The target was the lamin tail domain-containing protein from Actinokineospora enzanensis.

Target sequence: MRYAHIVHVALVATLSLVTPGQNPVKLHSVLATGATGYLELRNTSTAEIDLSGWSVESCVGRTTTTVAKLPAGTSLGPDERLAIAGIYAMPEDPAQISVPAVDGDGYRLLTSRGVLADRVSTVAGSPCREAEAALACATGLVLTRDARSTDTDDNRRDFGCELLPS

Starting binder sequence: MRPLREILDSLSEEELREAFREAARRLEEEGADEDAAAVERALRAMEKSGSWSEFRPRFLREFQGNERIAEALYDVMERRS

Here is the predicted structure of the unmutated complex.
């Protein structure tokens, strides 16, 4: 089951005192095509995680803009994905949060307390970048982590470009 | 504004077929012949199989990122709601 569920909170937050980028919720994939675009979060842990009040920001150059703030009651079970999708987007997973568009050259995921959980950018100078920027994808390709959502804190190593999820 | 995927999910199979047919017609009128043909091919494949639910995930995935098709479908389907 890939849907995010609205359930009550598990005891996960107290163990997240590790460095940024160690959070189990990852920016898994992005299609930055505006109203047809979307991004997916994935919970790589074995515990359900409460995403109430978390936010996603996009980067354009050095400017960040809020893409979405996750509603109260949002949660993500083990290995589940949550799509944040533009109004014309058709992501494979039906559980999603609607936004006008997904644009930008980078993104960052923030917890409800404003703590940085994950980042990705295709622009070398971007505040959304982890170490070396990912290679930009050709139009229509999805910028994505591998099937295990591997995060080595280096965008160039962690992200590739794929046509579509199969 | 309602997301396109929610509108698609709210329509019956007959309503979807008619909307896709109308969207293809509009795309053809606008000179977007390749997009119109793609919509028509998908509709014909579904009609031969007789089940929209079987083709829905593949159909949506094939049109992912195509703003012209998405906008045409949105305009037709929003008018039905």
């Amino acid at each position: 089951m890939r849907y995010a569920h609205i359930v009550h909170v598990a005891l996960v937050a107290t163990l997240s005192l590790v460095t940024p980028g160690q959070n189990p919720v990852k920016l898994h994939s992005v299609l930055a095509t505006g109203a047809t675009g979307y991004l997916e979060l994935r919970n790589t842990s074995t515990a359900e995680i409460d995403l109430s009040g978390w936010s996603v920001e996009s980067c354009v150059g050095r400017t960040t803009t809020t893409v979405a703030k996750l509603p109260a009651g949002t949660s993500l079970g083990p290995d589940e994905r949550l799509a944040i999708a533009g109004i014309y987007a058709m992501p494979e997973d039906p559980a999603q949060i609607s936004v006008p568009a997904v644009d930008g050259d980078g993104y960052r995921l923030l917890t409800s307390r404003g703590v940085l959980a994950d980042r990705v950018s295709t622009v070398a100078g971007s505040p959304c970048r982890e170490a070396e920027a990912a290679l930009a994808c050709a139009t229509g390709l999805v910028l994505t982590r591998d099937a295990r959502s591997t995060d080595t804190d280096d965008n160039r190593r962690d992200f590739g470009c794929e046509l579509l999820p199969s | 504004m309602r997301p396109l995927r929610e509108i698609l999910d709210s329509l019956s199979e007959e309503e979807l077929r008619e909307a896709f047919r109308e969207a293809a017609r509009r795309l053809e009128e606008e000179g977007a012949d390749e997009d119109a043909a793609a919509v028509e091919r998908a509709l014909r494949a579904m009609e031969k199989s007789g089940s929209w639910s079987e083709f829905r995930p593949r159909f949506l995935r094939e049109f992912q990122g195509n703003e012209r098709i998405a906008e045409a479908l949105y305009d037709v389907m929003e008018r039905r709601s």

All structures and changes in binding described here were computed, not measured.

## Step 1: A70→T

The A70→T variant was predicted to bind much less strongly than the starting design, which remained the baseline. Binder A70, in helix 5, had packed against target Y88, whereas threonine left no reliable pose. Its branched side chain may have been too bulky for this site.

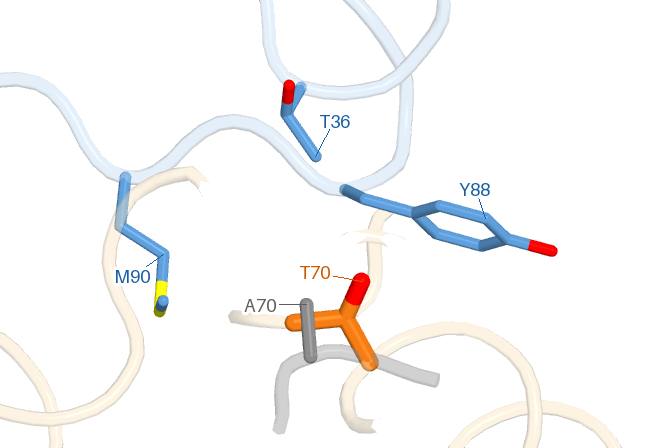
A70→T near target T36, Y88 and M90, with the old side chain gray, the new one orange and target residues blue. Only one of the repeated predictions is pictured each time, with dashes for its possible hydrogen bonds; the description keeps to bonds found in a majority of the models.

## Step 2: E71→I

For E71→I, the predicted verdict was a large gain, and the variant became the baseline. Both side chains lay against target Y88 from helix 5. A nonpolar isoleucine plausibly suited the aromatic ring better than a charged glutamate.

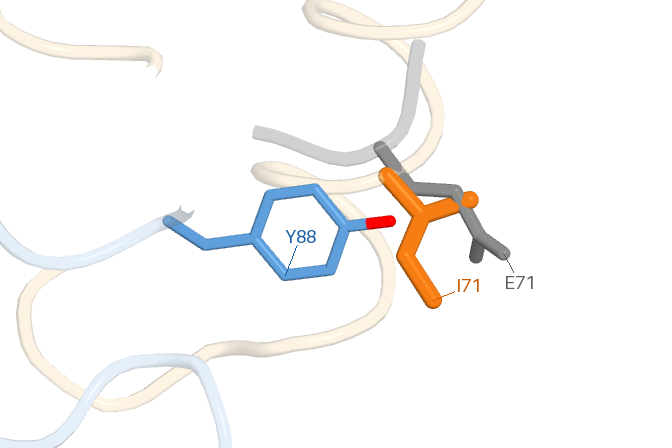
E71→I beside target Y88.

## Step 3: G65→F

The binder with G65→F was a far weaker predicted hit than the baseline. The loop glycine had only grazed target T33 and T36. Phenylalanine reached target L31, Y38, A89 and L164, but the pose shifted and binder Q64 lost its hydrogen bonds to the backbone of target G140 and L163. The ring apparently disrupted more than it added.

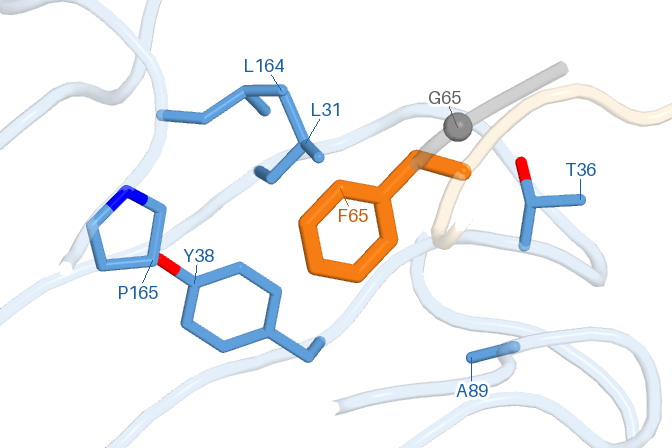
G65→F near target L31, Y38, A89 and L164, with the old binder laid onto the new pose.

## Step 4: Y74→F

With Y74→F, predicted affinity fell sharply. Both rings packed against target Y88 from helix 5, so the contacts did not explain the cost of removing the hydroxyl.

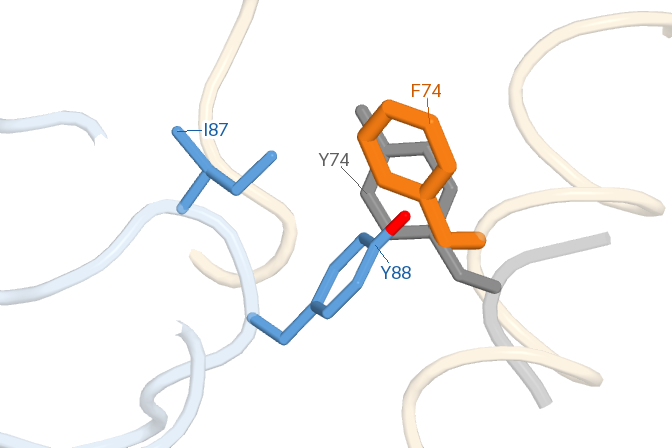
Y74→F beside target I87 and Y88.

## Step 5: R5→L + R56→V + L60→Y

The R5→L + R56→V + L60→Y variant was expected to bind much less strongly, and no dependable pose emerged. Binder R5, in helix 1, had hydrogen-bonded to the backbone of target P91 and E92, and loop residue R56 to that of target M90 and P91. Binder L60 had touched target M90. Leucine and valine side chains cannot donate hydrogen bonds, though no mutation could be blamed alone.

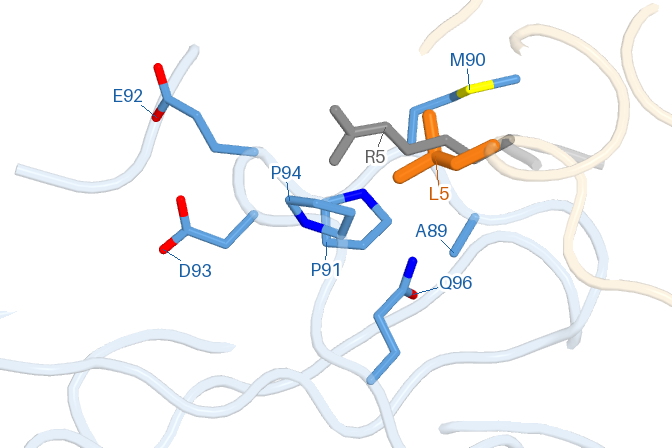
R5→L near target M90, P91, E92 and P94, with the variant laid onto the earlier pose.

## Step 6: R5→W

R5→W was predicted to be a loss. Tryptophan kept the packing against target M90 and P94 and added P91 and A95, but lacked arginine's hydrogen bonds to the target backbone. Binder Q64 also traded its bond to target G140 for one to Y38. Extra packing seemed a poor substitute for the original polar contacts.

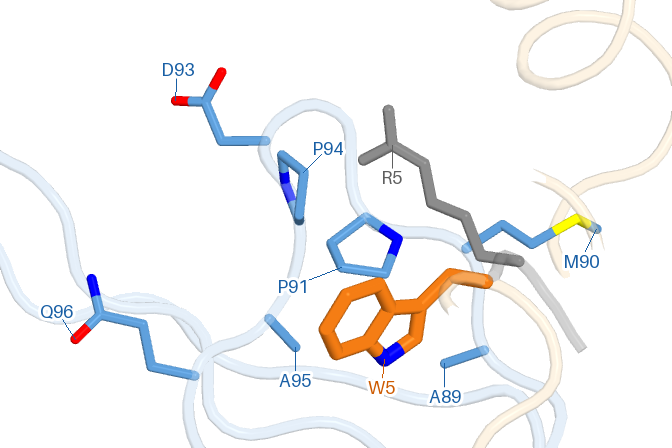
R5→W near target M90, P91, P94 and A95.

## Step 7: L4→V + R61→H + E67→K

The binder with L4→V + R61→H + E67→K was a much weaker predicted hit, with no trustworthy pose. Binder L4 had rested on target Y88 and M90 and formed a backbone-to-backbone hydrogen bond with I87. Binder R61 had touched target L163, and binder E67 target T36. The effects of two shorter side chains and a reversed charge could not be separated.

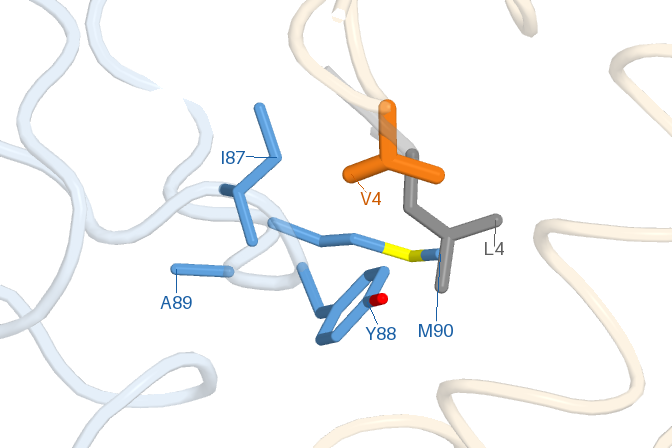
L4→V near target I87, Y88 and M90.

## Step 8: Q64→I + A70→M + I71→A

Under Q64→I + A70→M + I71→A, predicted affinity diminished. Binder I64 packed more widely, on target L31, T33, T36 and L164, but could not make glutamine's bonds to the target backbone. Binder M70 added target T36, and the smaller A71 still met target Y88. Binder L4 lost its bond to target I87. Lost hydrogen bonds may have outweighed the new contacts.

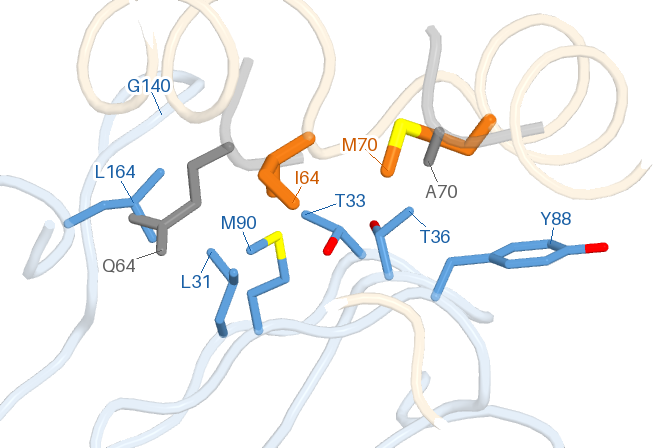
Q64→I + A70→M near target L31, T33, T36, Y88 and L164.

## Step 9: R56→Y + Q64→F + G65→D

The R56→Y + Q64→F + G65→D variant was predicted to bind far less strongly and could not be placed with confidence. Rings replaced two binder side chains that had hydrogen-bonded to the target backbone, and a charge replaced the glycine near target T33 and T36. Any of these could have contributed.

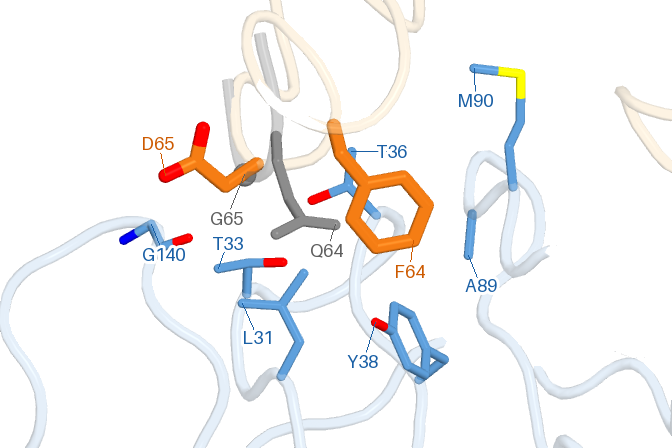
Q64→F + G65→D near target L31, T33, T36 and G140.

## Step 10: Q64→H

For Q64→H, the predicted verdict was a large loss. Histidine kept the contact with target L31 and the bond to the G140 backbone, but not the bond to L163. Glutamine's flexible amide appeared better able to bridge both sites from this binder loop.

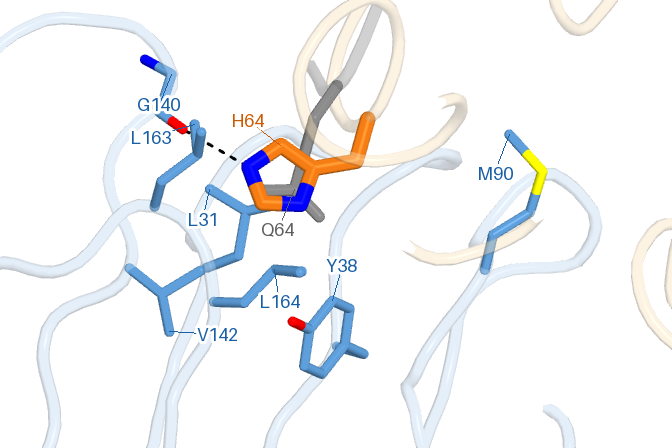
Q64→H near target L31, G140 and L163.

## Step 11: R5→F + R61→S + A70→L

The binder with R5→F + R61→S + A70→L was a far weaker predicted hit. Binder F5, like tryptophan earlier, covered target M90, P91, P94 and A95 without arginine's hydrogen bonds. Binder S61 only brushed target L163 and L164, and binder L70 contacted target T36 instead of Y88. The loss could not be assigned to one mutation.

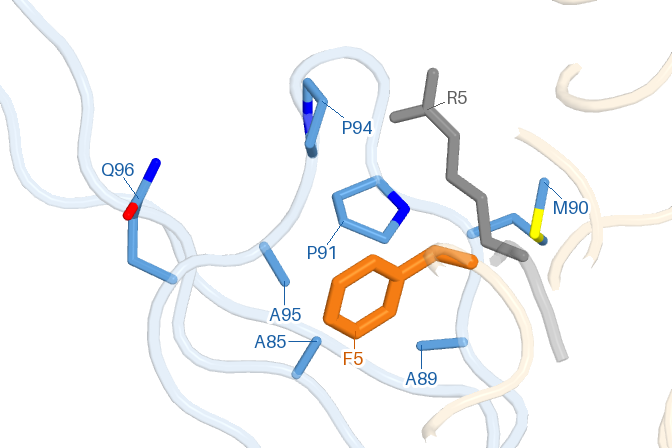
R5→F near target M90, P91, P94 and A95.

## Step 12: L8→F

With L8→F, predicted affinity improved, and the mutation joined E71→I in the baseline. Both side chains packed on target M90 from helix 1, but an aromatic face may have suited the methionine sulfur better. Binder R56 gained contact with target E92, while binder L60 left target M90.

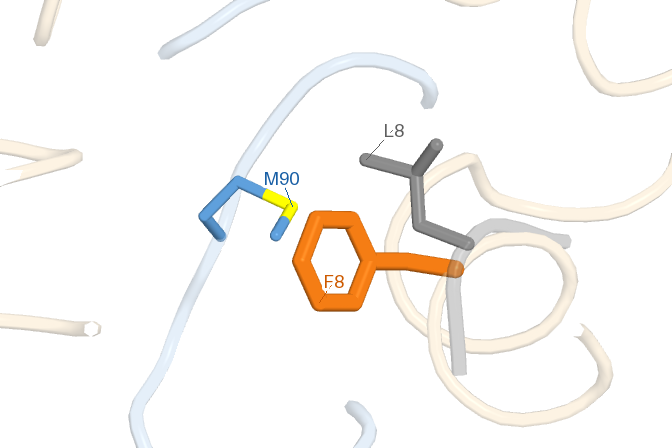
L8→F beside target M90.

## Step 13: R2→K + D9→N + E67→R

The R2→K + D9→N + E67→R variant was expected to bind much less strongly. All three binder positions had been peripheral, lightly touching target I87, P94 and the A35–T36 loop, respectively. Binder N9 lost its slight contact, R67 no longer grazed target Y88, and binder Q64 stopped packing on target G140. These small changes did not readily explain the loss, although added positive charge may have mattered.

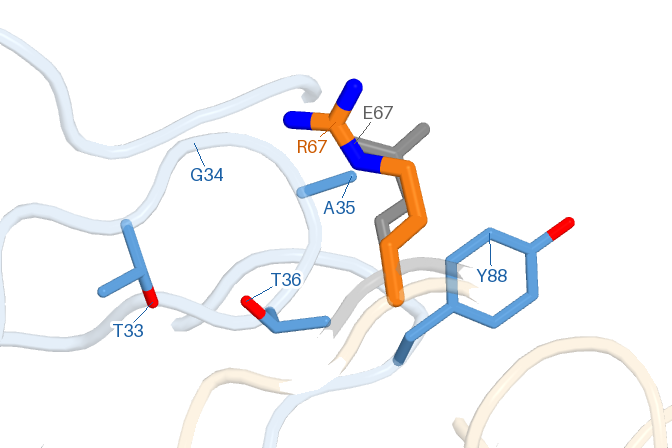
E67→R near target A35, T36 and Y88.

## Step 14: R58→G

R58→G was predicted to be about neutral and was not adopted at this step. Neither residue at this helix 4 position made lasting contact with the target.

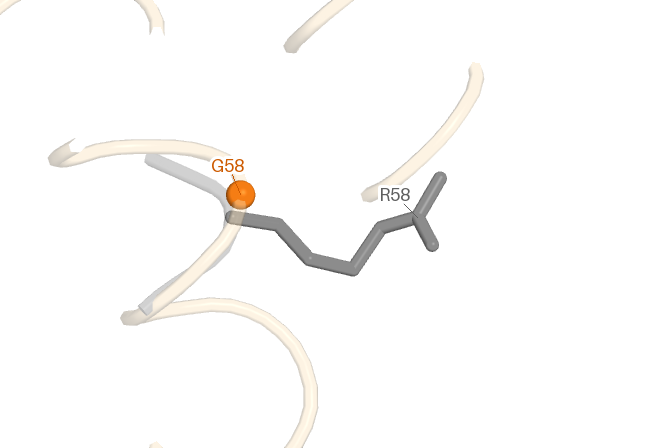
R58→G, with no target residue close enough to be drawn.

## Step 15: P3→T

The binder with P3→T was a predicted hit comparable to the baseline, which stayed unchanged. The loop proline had skimmed target I87 and S98. Threonine settled against I87, with no evident benefit.

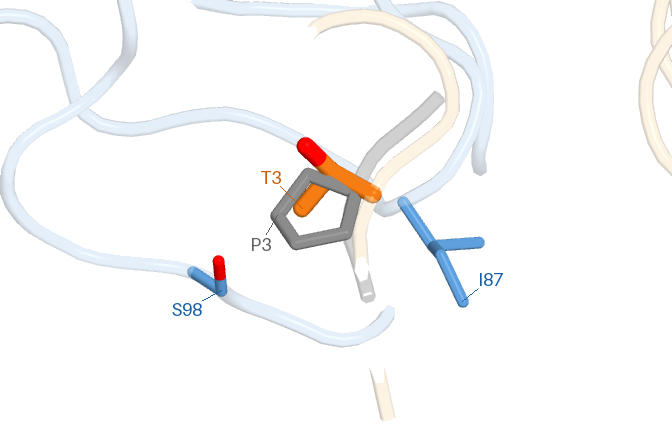
P3→T near target I87 and S98.

## Step 16: A42→V + E54→P + R58→G

Under A42→V + E54→P + R58→G, predicted affinity improved, and all three entered the baseline. Binder positions 42 and 58 stayed clear of the target, while P54 made a new contact with target M90. Neighboring binder F55 engaged target P91, E92 and L164, as binder R56 and F59 gave up contacts with target M90. Proline may have reshaped the loop, but it was not tested alone.

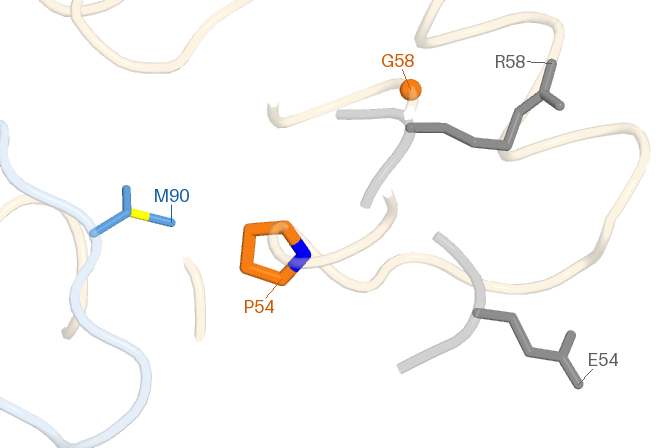
E54→P + R58→G with target M90, the old binder laid onto the new pose.

## Step 17: F55→N

The F55→N variant was predicted to bind less strongly. Asparagine retained contact with target E92 but lost P91 and L164, and binder R5 no longer packed on target P91. A small polar side chain seemed unable to span these nonpolar surfaces as the ring had.

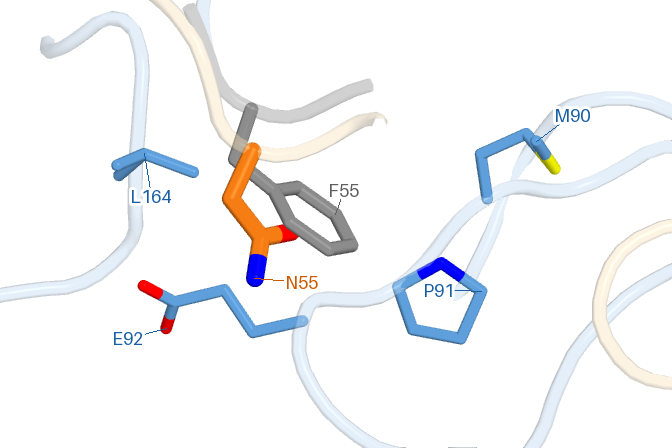
F55→N near target P91, E92 and L164.

## Step 18: M1→E + Q64→N + I71→D

For M1→E + Q64→N + I71→D, the predicted verdict was a large loss. Binder E1 kept little of methionine's contact with target I87, and the shorter N64 made neither of glutamine's backbone bonds. Binder D71 hydrogen-bonded to target Y88 but returned a charge to that site. The pose shifted, and binder R5 exchanged its bonds to target P91 and E92 for one to Q96. Individual contributions remained unresolved.

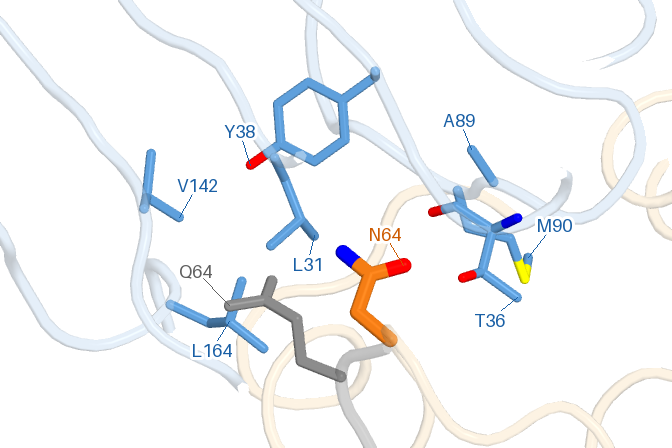
Q64→N near target L31, Y38 and L164.

## The best design and the target's preferences

The best design came from step 16 and carried L8→F + A42→V + E54→P + R58→G + E71→I. Its interface was modelled with confidence, and it was predicted to bind far more strongly than the starting design.

Final binder sequence: MRPLREIFDSLSEEELREAFREAARRLEEEGADEDAAAVERVLRAMEKSGSWSPFRPGFLREFQGNERIAIALYDVMERRS

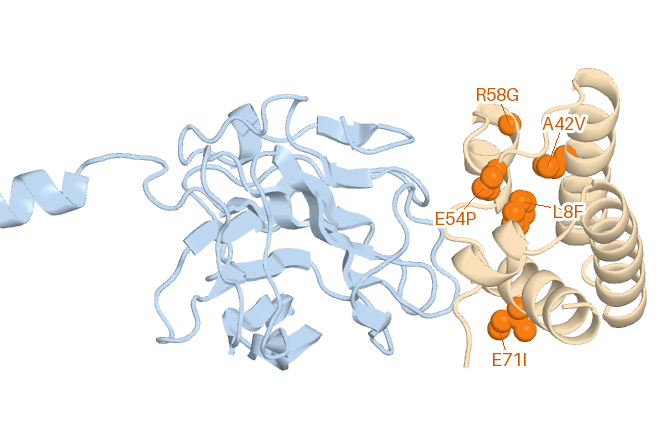
The final complex, with the target pale blue, the binder pale orange and side chains that differ from the start as orange spheres.

The predictions favored nonpolar cover for the target's I87–P91 loop. Target Y88 was best served by a small alanine at binder position 70, isoleucine at 71 and tyrosine at 74. Target M90 was covered by binder L4, F8 and P54, with the aromatic ring preferred to leucine at position 8. Binder F55 spanned target P91 and L164, while binder L60 and R61 lay against target L163.

The predictions also favored two flexible hydrogen-bond donors: binder R5 for the backbone of target P91 and E92, and binder Q64 for that of target G140 and L163. Every variant replacing either fared worse, even when packing increased. Other changes to avoid, by these predictions, were a bulky ring at binder G65, enlargement of A70, a charge at 71, removal of the Y74 hydroxyl and a small polar residue at 55. Positive charge at binder position 67 was also suspect, although it was tested only in combination.